Q: The target is the aryl sulfotransferase from Dehalococcoidia bacterium: MGDSMGRSIHHPVGLIHNSPSSTFNGYTLFSTNGGNHATMIDNLGRVVHRWNYDGGIVYAYLLPNGNLLARTKPPGDVEIVKDLGGSSASLIEMDWDSEIVWEYKDPMLHHDYARLPNGNTSALLFKELDEEISQQVKGGHPKEDDPKRILGDVIREITEDGETVNEWEIYKELDFEEDVICPLEHRREWTHANCLNLMPNGDFLISFRNISTVGIISRETGEFLWKWGPGNVFHQHHPTVWKMGTY

The starting nanobody, numbered sequentially along its chain, is: AVQLQASGGGFVQPGGSLRLSCAASGFTFSIAGYGWFRQAPGKEREFVSAILWSSGNTYYADSVKGRFTISRDNSKNTVYLQMNSLRAEDTATYYCAAAVAFSRRQFEPRLYNYWGQGTQVTVSS

The two are predicted to dock like this:
């Protein structure tokens, strides 16, 4: 236990998207939604290590330096994100002894993040859209308590010092006619991004639940290089014919 | 935006005490930590103390350890600096600051995103 340095774990965990490159080492890292622990086990199921943080270790993976990079429990009484899935109060980096060595707080943080080789962190954040934009967003299941301003997604690159070096406003690259909220979703969020990966060249591979779309966004320009999912054809064809009953 | 209102400065004789307050308002949910800095005329702004909001961990410059205490009041979003055994060299304008990220290098002014207006502390016989 006193030797807390020098071990790195990378694993593609199908249940949890942690440390995808190191499954060959025979260790597995687990975290639980809503829990305060991350647990590392060996190939015999024995607990090798645990991290603890009372603010929550909801989703986590190991960095090459052996520290844990995690997101924490949702912010308390922040109404705009209340009860949103994936909402987190902060990102934290912890050493082997569960001491916080870095923390970034923003109540709009959600779901996923990626540490870059240069030490910066790219993270998903909710963005409250203007009412004018929100009124143009199509789809979803209308309710009387739908907000006038819906949430979109941004990617923010953050330095170790907490400075924003760039922000990709994904919602500005969407099309109101093509990128329609799935009819099974509430009109609270346009896209609900839930996975953020870095391509080898640094571009973003990202998935959006609410528009059933996977895309690659250029880190340089902020434009979609490629995306696949429902569009005009999906809504014009699928929902009117078989979409509602066939999944 | 976060706004910081520092108060509590004044004149005091050597050996005396003062308590500085820094009230935070606005979008404080994004603040990971707070710090106190000071600047005497002709000198660079220097680190005094910091507190990590989530854990309550505190940090002090060597020159103030044992004499100054940083503390917080969560219900009032207020940070305090209790300054005891004051010396002439503690004379400075004191600034509170807030950061959206907190690290072990929190002694550097560039790490702080928001700054209050200064409050003057003068220690003179």
């Amino acid at each position: 236990m006193g030797d807390s340095m020098g071990r790195s774990i990378h694993h593609p965990v199908g249940l949890i998207h942690n440390s995808p490159s190191s499954t060959f080492n025979g260790y597995t890292l687990f975290s639980t939604n809503g829990g305060n622990h991350a647990t590392m086990i060996d190939n015999l199921g024995r607990v090798v290590h645990r991290w603890n943080y009372d603010g929550g270790i909801v989703y986590a993976y190991l960095l090459p330096n052996g520290n844990l990079l995690a997101r924490t429990k949702p912010p308390g009484d922040v109404e705009i994100v209340k009860d949103l899935g994936g909402s987190s109060a902060s990102l934290i980096e912890m050493d082997w002894d569960s001491e916080i060595v870095w923390e970034y707080k923003d109540p709009m943080l959600h779901h996923d993040y990626a540490r870059l080789p240069n030490g910066n962190t790219s993270a998903l954040l909710f963005k409250e859209l203007d009412e004018e934009i929100s009124q143009q967003v199509k789809g979803g299941h209308p309710k009387e308590d739908d907000p006038k301003r819906i949430l979109g997604d941004v990617i923010r690159e953050i330095t170790e010092d907490g400075e924003t070096v760039n922000e990709w406003e994904i919602y500005k690259e969407l099309d109101f006619e093509e990128d329609v909220i799935c009819p099974l979703e509430h009109r609270r969020e346009w896209t609900h991004a839930n996975c953020l990966n870095l391509m080898p060249n640094g571009d973003f591979l990202i998935s959006f639940r609410n528009i059933s779309t996977v895309g690659i966004i250029s880190r340089e320009t902020g434009e979609f290089l490629w995306k696949w999912g429902p569009g005009n054809v999906f809504h014009q064809h699928h929902p009117t014919v078989w979409k509602m009953g066939t999944y | 935006a976060v706004q910081l209102q520092a108060s509590g400065g004044g004149f005091v004789q050597p050996g005396g005490s003062l308590r500085l307050s820094c009230a935070a308002s606005g979008f404080t949910f994004s603040i990971a930590g707070y710090g106190w800095f000071r600047q005497a005329p002709g000198k660079e702004r220097e680190f005094v103390s910091a507190i990590l909001w989530s854990s309550g961990n505190t940090y002090y410059a060597d020159s103030v350890k044992g004499r100054f205490t940083i503390s917080r009041d969560n219900s009032k979003n207020t940070v305090y600096l209790q300054m005891n055994s004051l010396r002439a060299e503690d004379t400075a304008t004191y600034y509170c600051a807030a950061a959206v990220a907190f690290s072990r290098r929190q002694f550097e002014p560039r790490l702080y995103n928001y700054w209050g207006q200064g409050t003057q502390v003068t220690v003179s016989s």

A: All structures and binding effects here are computed predictions, not measurements.

Q: How does the nanobody fare with Val100→Tyr + Ser103→Gly in CDR3?

A: Predicted binding is reduced, so the starting design remains the template. Binder Val100 makes a backbone-to-backbone hydrogen bond with target Lys105, while binder Ser103 only grazes the surface. The candidate cannot be placed reliably, so neither added bulk nor glycine's flexibility can be singled out.

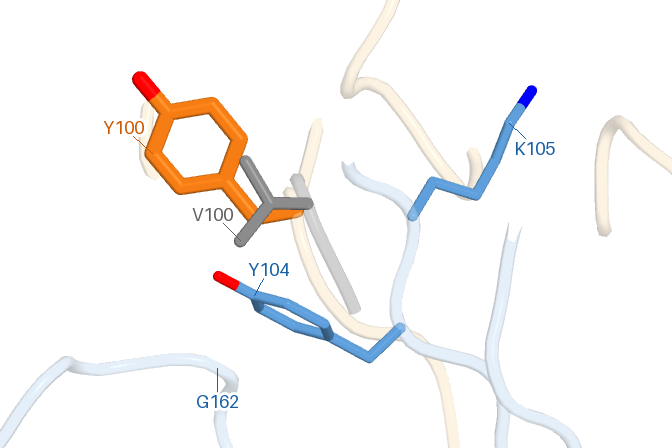
Val100→Tyr is shown near target Tyr104, Lys105 and Gly162, with the old side chain gray, the new orange and the target's residues blue. Dashes in these pictures mark polar contacts in a single prediction; some don't hold up in repeat predictions, and the text doesn't count them.

Q: What about Ile31→Gln + Phe102→Trp?

A: The modelled interface improves, and this becomes the template. Binder position 31 stays marginal, and the larger ring at 102 preserves the backbone bond to target Glu103. Elsewhere, binder Phe29 gains packing against target Lys105 and Asp106, and binder Ser30 a backbone hydrogen bond to that lysine. CDR1 may sit better, through either change.

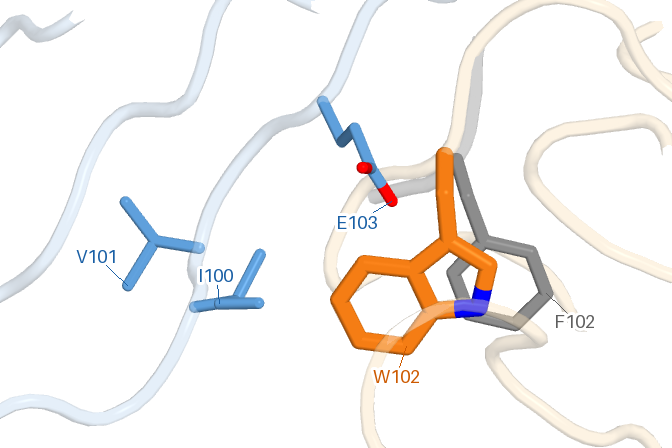
Phe102→Trp is shown beside target Ile100, Val101 and Glu103.

Q: And Thr28→Ile + Phe29→Ser + Ser103→Thr?

A: This is predicted to destabilize the complex greatly, so the template stays. Binder Thr28 and Ser103 are peripheral, but Phe29 rests against target Lys105, Asp106 and Pro107. Losing that ring is a plausible cause, though no dependable arrangement emerges.

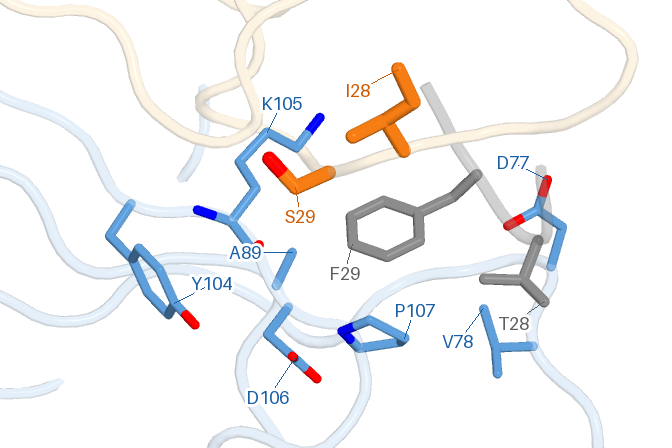
Phe29→Ser and Thr28→Ile are overlaid on the template's pose near target Val78, Lys105 and Pro107.

Q: What does Phe29→Ser + Leu52→Asn + Val100→Glu do?

A: Predicted binding is sharply reduced, and the candidate is dropped. In the template, these hydrophobic residues meet target Pro107, Ile100 and Tyr104, respectively. Making all three polar probably sacrifices packing, but the new contacts are uncertain.

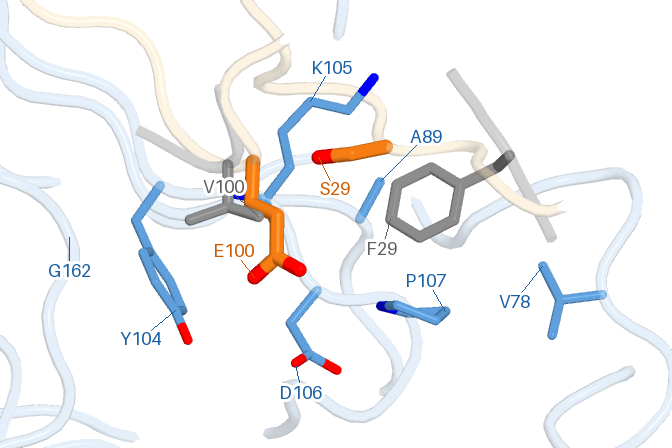
Phe29→Ser and Val100→Glu are overlaid on the template's pose near target Tyr104, Lys105 and Pro107.

Q: How about Phe29→Leu + Arg104→Ile + Arg110→Gln?

A: The set is predicted to be very damaging and is not kept. It removes the binder's ring at 29, the arginine lying against target Val101, and Arg110's salt bridge to target Asp161, which neutral glutamine cannot replace. Without a trustworthy placement, each loss remains a possible cause.

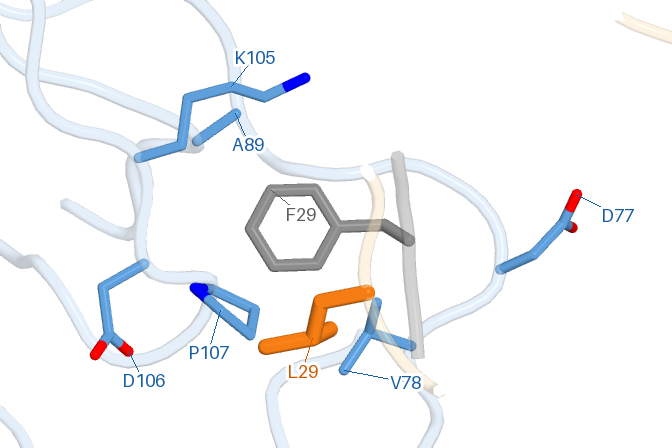
Phe29→Leu is shown near target Val78, Lys105, Asp106 and Pro107.

Q: What happens with Gln31→Ile + Val100→Asn + Ala101→Val?

A: The modelled interface improves greatly, giving a new template. Where alanine hardly reached, binder Val101 packs against target Trp102, Asp161 and Gly162. Binder Asn100 keeps the backbone bond but loses packing with target Tyr104, and the restored Ile31 stays marginal. Binder Phe29 shifts to target Asp77, leaving target Pro107 to binder Phe27. Better filling at 101 may help, though it is not isolated.

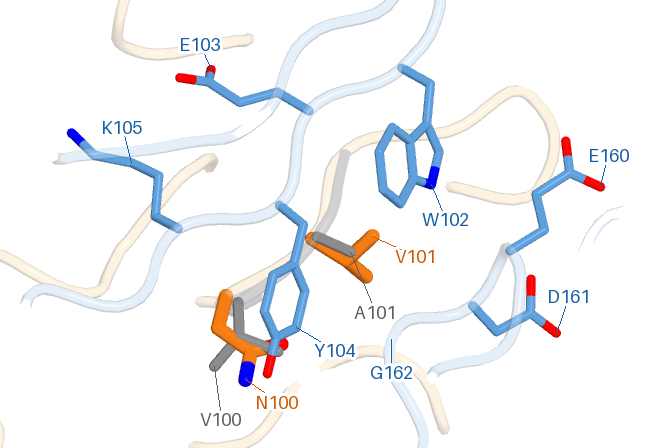
Ala101→Val and Val100→Asn are shown with target Trp102, Lys105, Asp161 and Gly162.

Q: And Val101→Leu + Trp102→Tyr?

A: Predicted binding is reduced, so the template holds. Binder Leu101 keeps valine's partners and adds target Tyr104. Binder Tyr102 retains the backbone bond and adds packing with target Ile100 and Val101. These gains do not explain the decline.

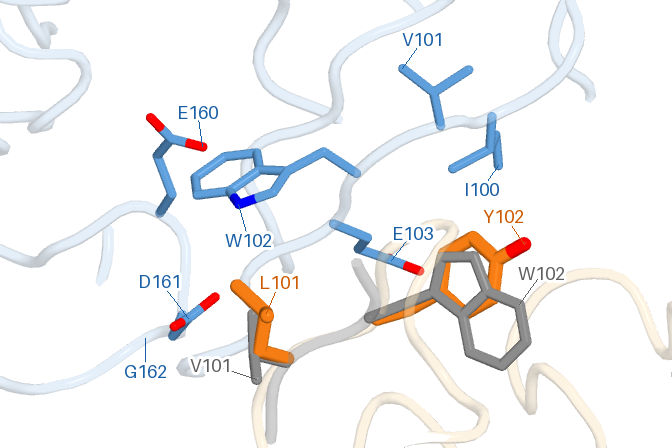
Val101→Leu and Trp102→Tyr are shown with target Ile100, Val101, Trp102 and Asp161.

Q: What comes of Ile31→Pro + Ser54→Arg?

A: The pair is predicted to destabilize the complex severely and is set aside. Binder Ile31 makes little contact, whereas Ser54 hydrogen-bonds to target Tyr53 and Glu103. Arginine may crowd that site, or proline may distort CDR1, but the candidate has no reliable placement.

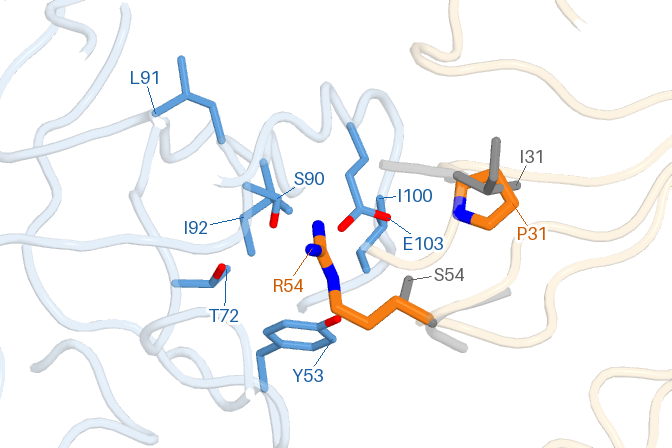
Ser54→Arg and Ile31→Pro are overlaid on the template's pose near target Tyr53 and Glu103.

Q: How does Leu52→Asn + Ser54→Tyr compare?

A: The modelled interface deteriorates, and the template stays. Binder Asn52 trades packing against target Ile100 for a hydrogen bond to target Glu103. Binder Tyr54 loses both of serine's hydrogen bonds and only brushes target Tyr53. These losses seem to outweigh gains elsewhere, including a salt bridge from binder Arg105 to target Glu160.

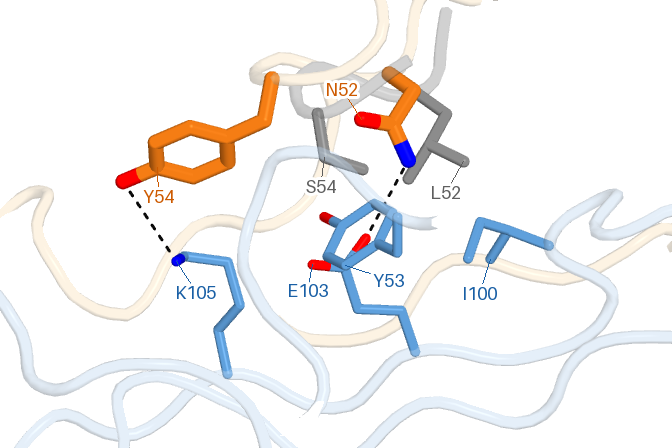
Ser54→Tyr and Leu52→Asn are shown beside target Tyr53, Ile100 and Glu103.

Q: What about Ser30→Trp + Ala32→Tyr + Arg105→His?

A: Predicted binding is greatly reduced, so none is kept. Binder Ser30 is peripheral, Ala32 nestles against target Glu103 and Lys105, and binder Arg105 pairs with target Asp161. The new geometry is uncertain, but tyrosine may not fit, and mostly neutral histidine would weaken the charge pairing.

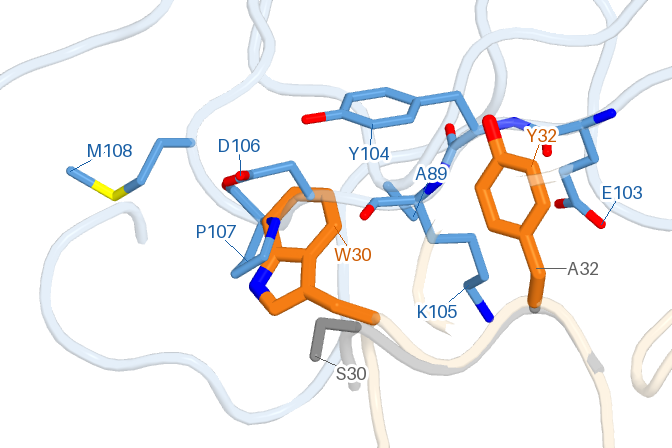
Ser30→Trp and Ala32→Tyr are overlaid on the template's pose near target Glu103, Lys105 and Pro107.

Q: And Ser30→Glu + Ser55→Asn?

A: This pair is predicted to be advantageous and joins the template. Before and after, binder position 30 only skims target Lys105 and Pro107, and position 55 skims target Ile100. The contacts do not explain the gain, although glutamate might attract the nearby lysine.

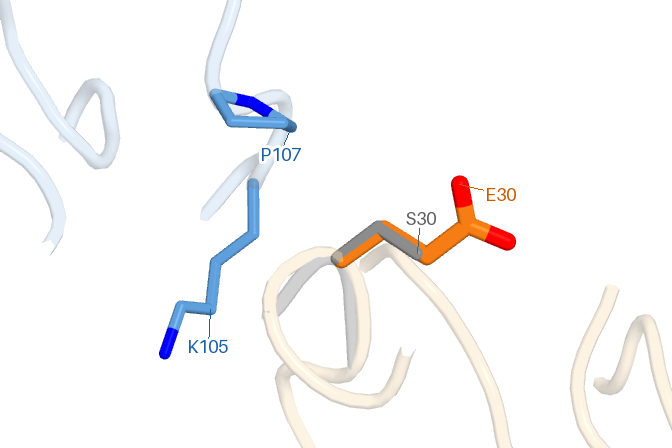
Ser30→Glu is shown near target Lys105 and Pro107.

Q: What does Val101→Thr + Arg104→Tyr do?

A: The modelled interface deteriorates markedly, so the template stands. Binder Thr101 keeps valine's partners but brings a hydroxyl into a packed site, while binder Tyr104 largely loses arginine's contact with target Val101. Binder Phe27 and Phe29 also lose or exchange partners. A new salt bridge between binder Glu30 and target Lys105 apparently cannot compensate.

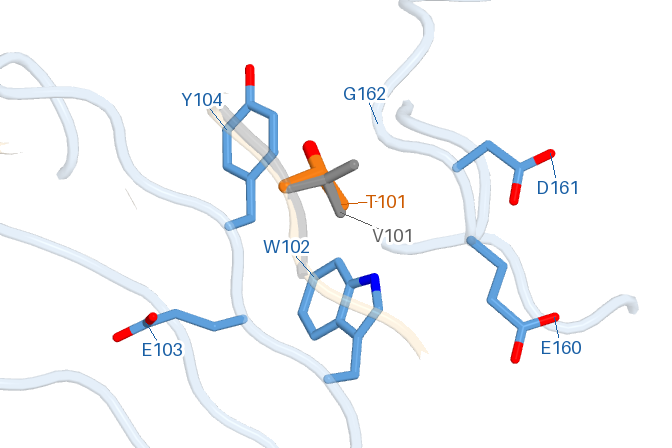
Val101→Thr is shown with target Trp102, Asp161 and Gly162.

Q: How about Phe29→Leu + Ala32→Pro + Leu111→Arg?

A: Together they are predicted to be highly damaging and are dropped. Binder position 29 leaves target Gly76, Asp77 and Val78 for the region around target Pro107, which binder Phe27 loses. Binder Pro32 adds packing with target Glu103, and binder Arg111 a salt bridge to target Asp161. However, binder Asn100 loses its backbone bond and Ser54 its bond to target Tyr53, suggesting a broadly disturbed fit.

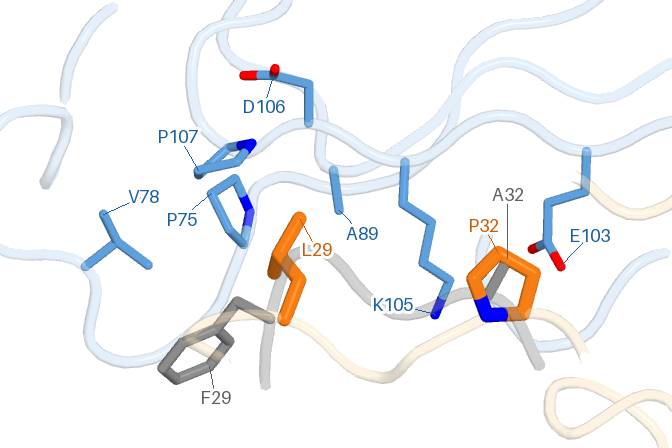
Phe29→Leu and Ala32→Pro are shown near target Val78, Glu103, Lys105 and Pro107.

Q: And Ser54→Asn + Arg105→Lys?

A: Predicted binding is strongly reduced, leaving the template in place. Binder Asn54 still bonds to target Tyr53 but not Glu103, and the binder's new lysine loses the salt bridge to target Asp161. Both changes are conservative, so reach and geometry probably matter beyond polarity or charge.

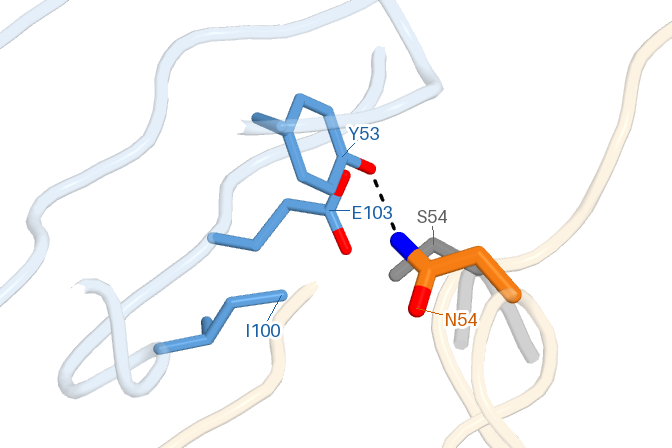
Ser54→Asn is shown beside target Tyr53, Ile100 and Glu103.

Q: What happens with Leu52→Phe + Ser54→Leu?

A: This candidate is predicted to destabilize the complex substantially and is not kept. Binder Phe52 extends its packing from target Ile100 to Tyr53 and Glu103. Binder Leu54 lies against target Tyr53 and Gly55, but cannot make serine's hydrogen bonds. Extra packing seems a poor substitute for them.

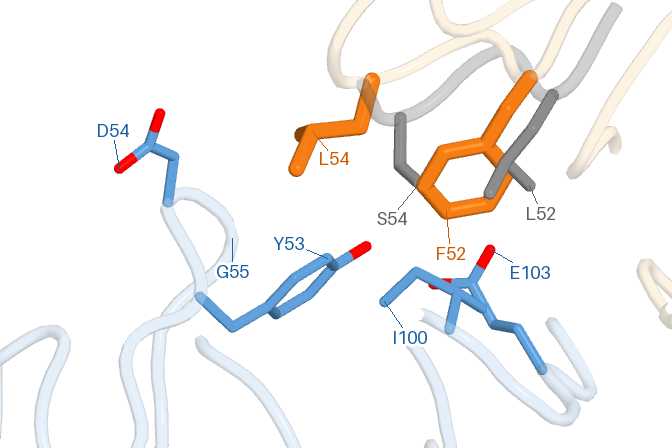
Ser54→Leu and Leu52→Phe are shown with target Tyr53, Gly55, Ile100 and Glu103.

Q: Which design comes out best overall?

A: The current template, carrying Ser30→Glu + Ser55→Asn + Val100→Asn + Ala101→Val + Phe102→Trp. Its predicted binding is greatly improved over the start, and its interface is modelled with confidence.

Its sequence is: AVQLQASGGGFVQPGGSLRLSCAASGFTFEIAGYGWFRQAPGKEREFVSAILWSNGNTYYADSVKGRFTISRDNSKNTVYLQMNSLRAEDTATYYCAAANVWSRRQFEPRLYNYWGQGTQVTVSS

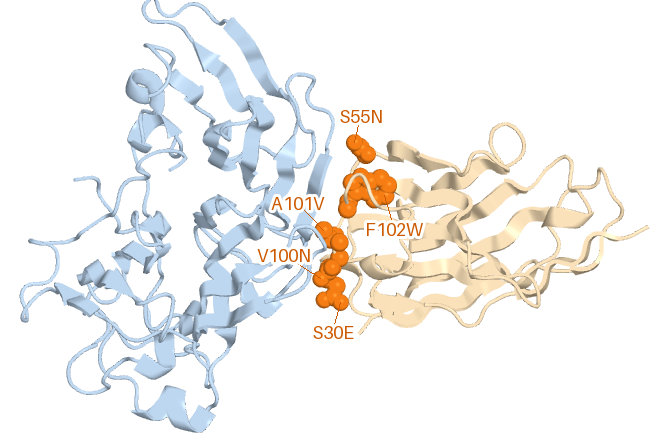
The whole final complex shows the target in pale blue and the binder in pale orange, with side chains that differ from the start as orange spheres.

Q: What does this target want from a binder?

A: The predictions favor a CDR3 whose Asn100 and Trp102 pair through the backbone with the target strand at Lys105 and Glu103. Between them, they favor a compact, hydrophobic valine at binder position 101. Around target Asp161, they favor salt bridges from binder Arg105 and Arg110, with Leu111 packed alongside.

In the binder's CDR1, they favor aromatic Phe27 and Phe29 against the target loops bearing Val78 and Pro107, plus a small residue at 32. In CDR2, they favor leucine at 52 against target Ile100, and a small, polar serine at 54 bonding to both target Tyr53 and Glu103.

They disfavor enlarging binder positions 32 or 54, removing the ring at 29, or replacing the salt-bridging arginines. Because the changes come in groups, these preferences for single positions remain inferences.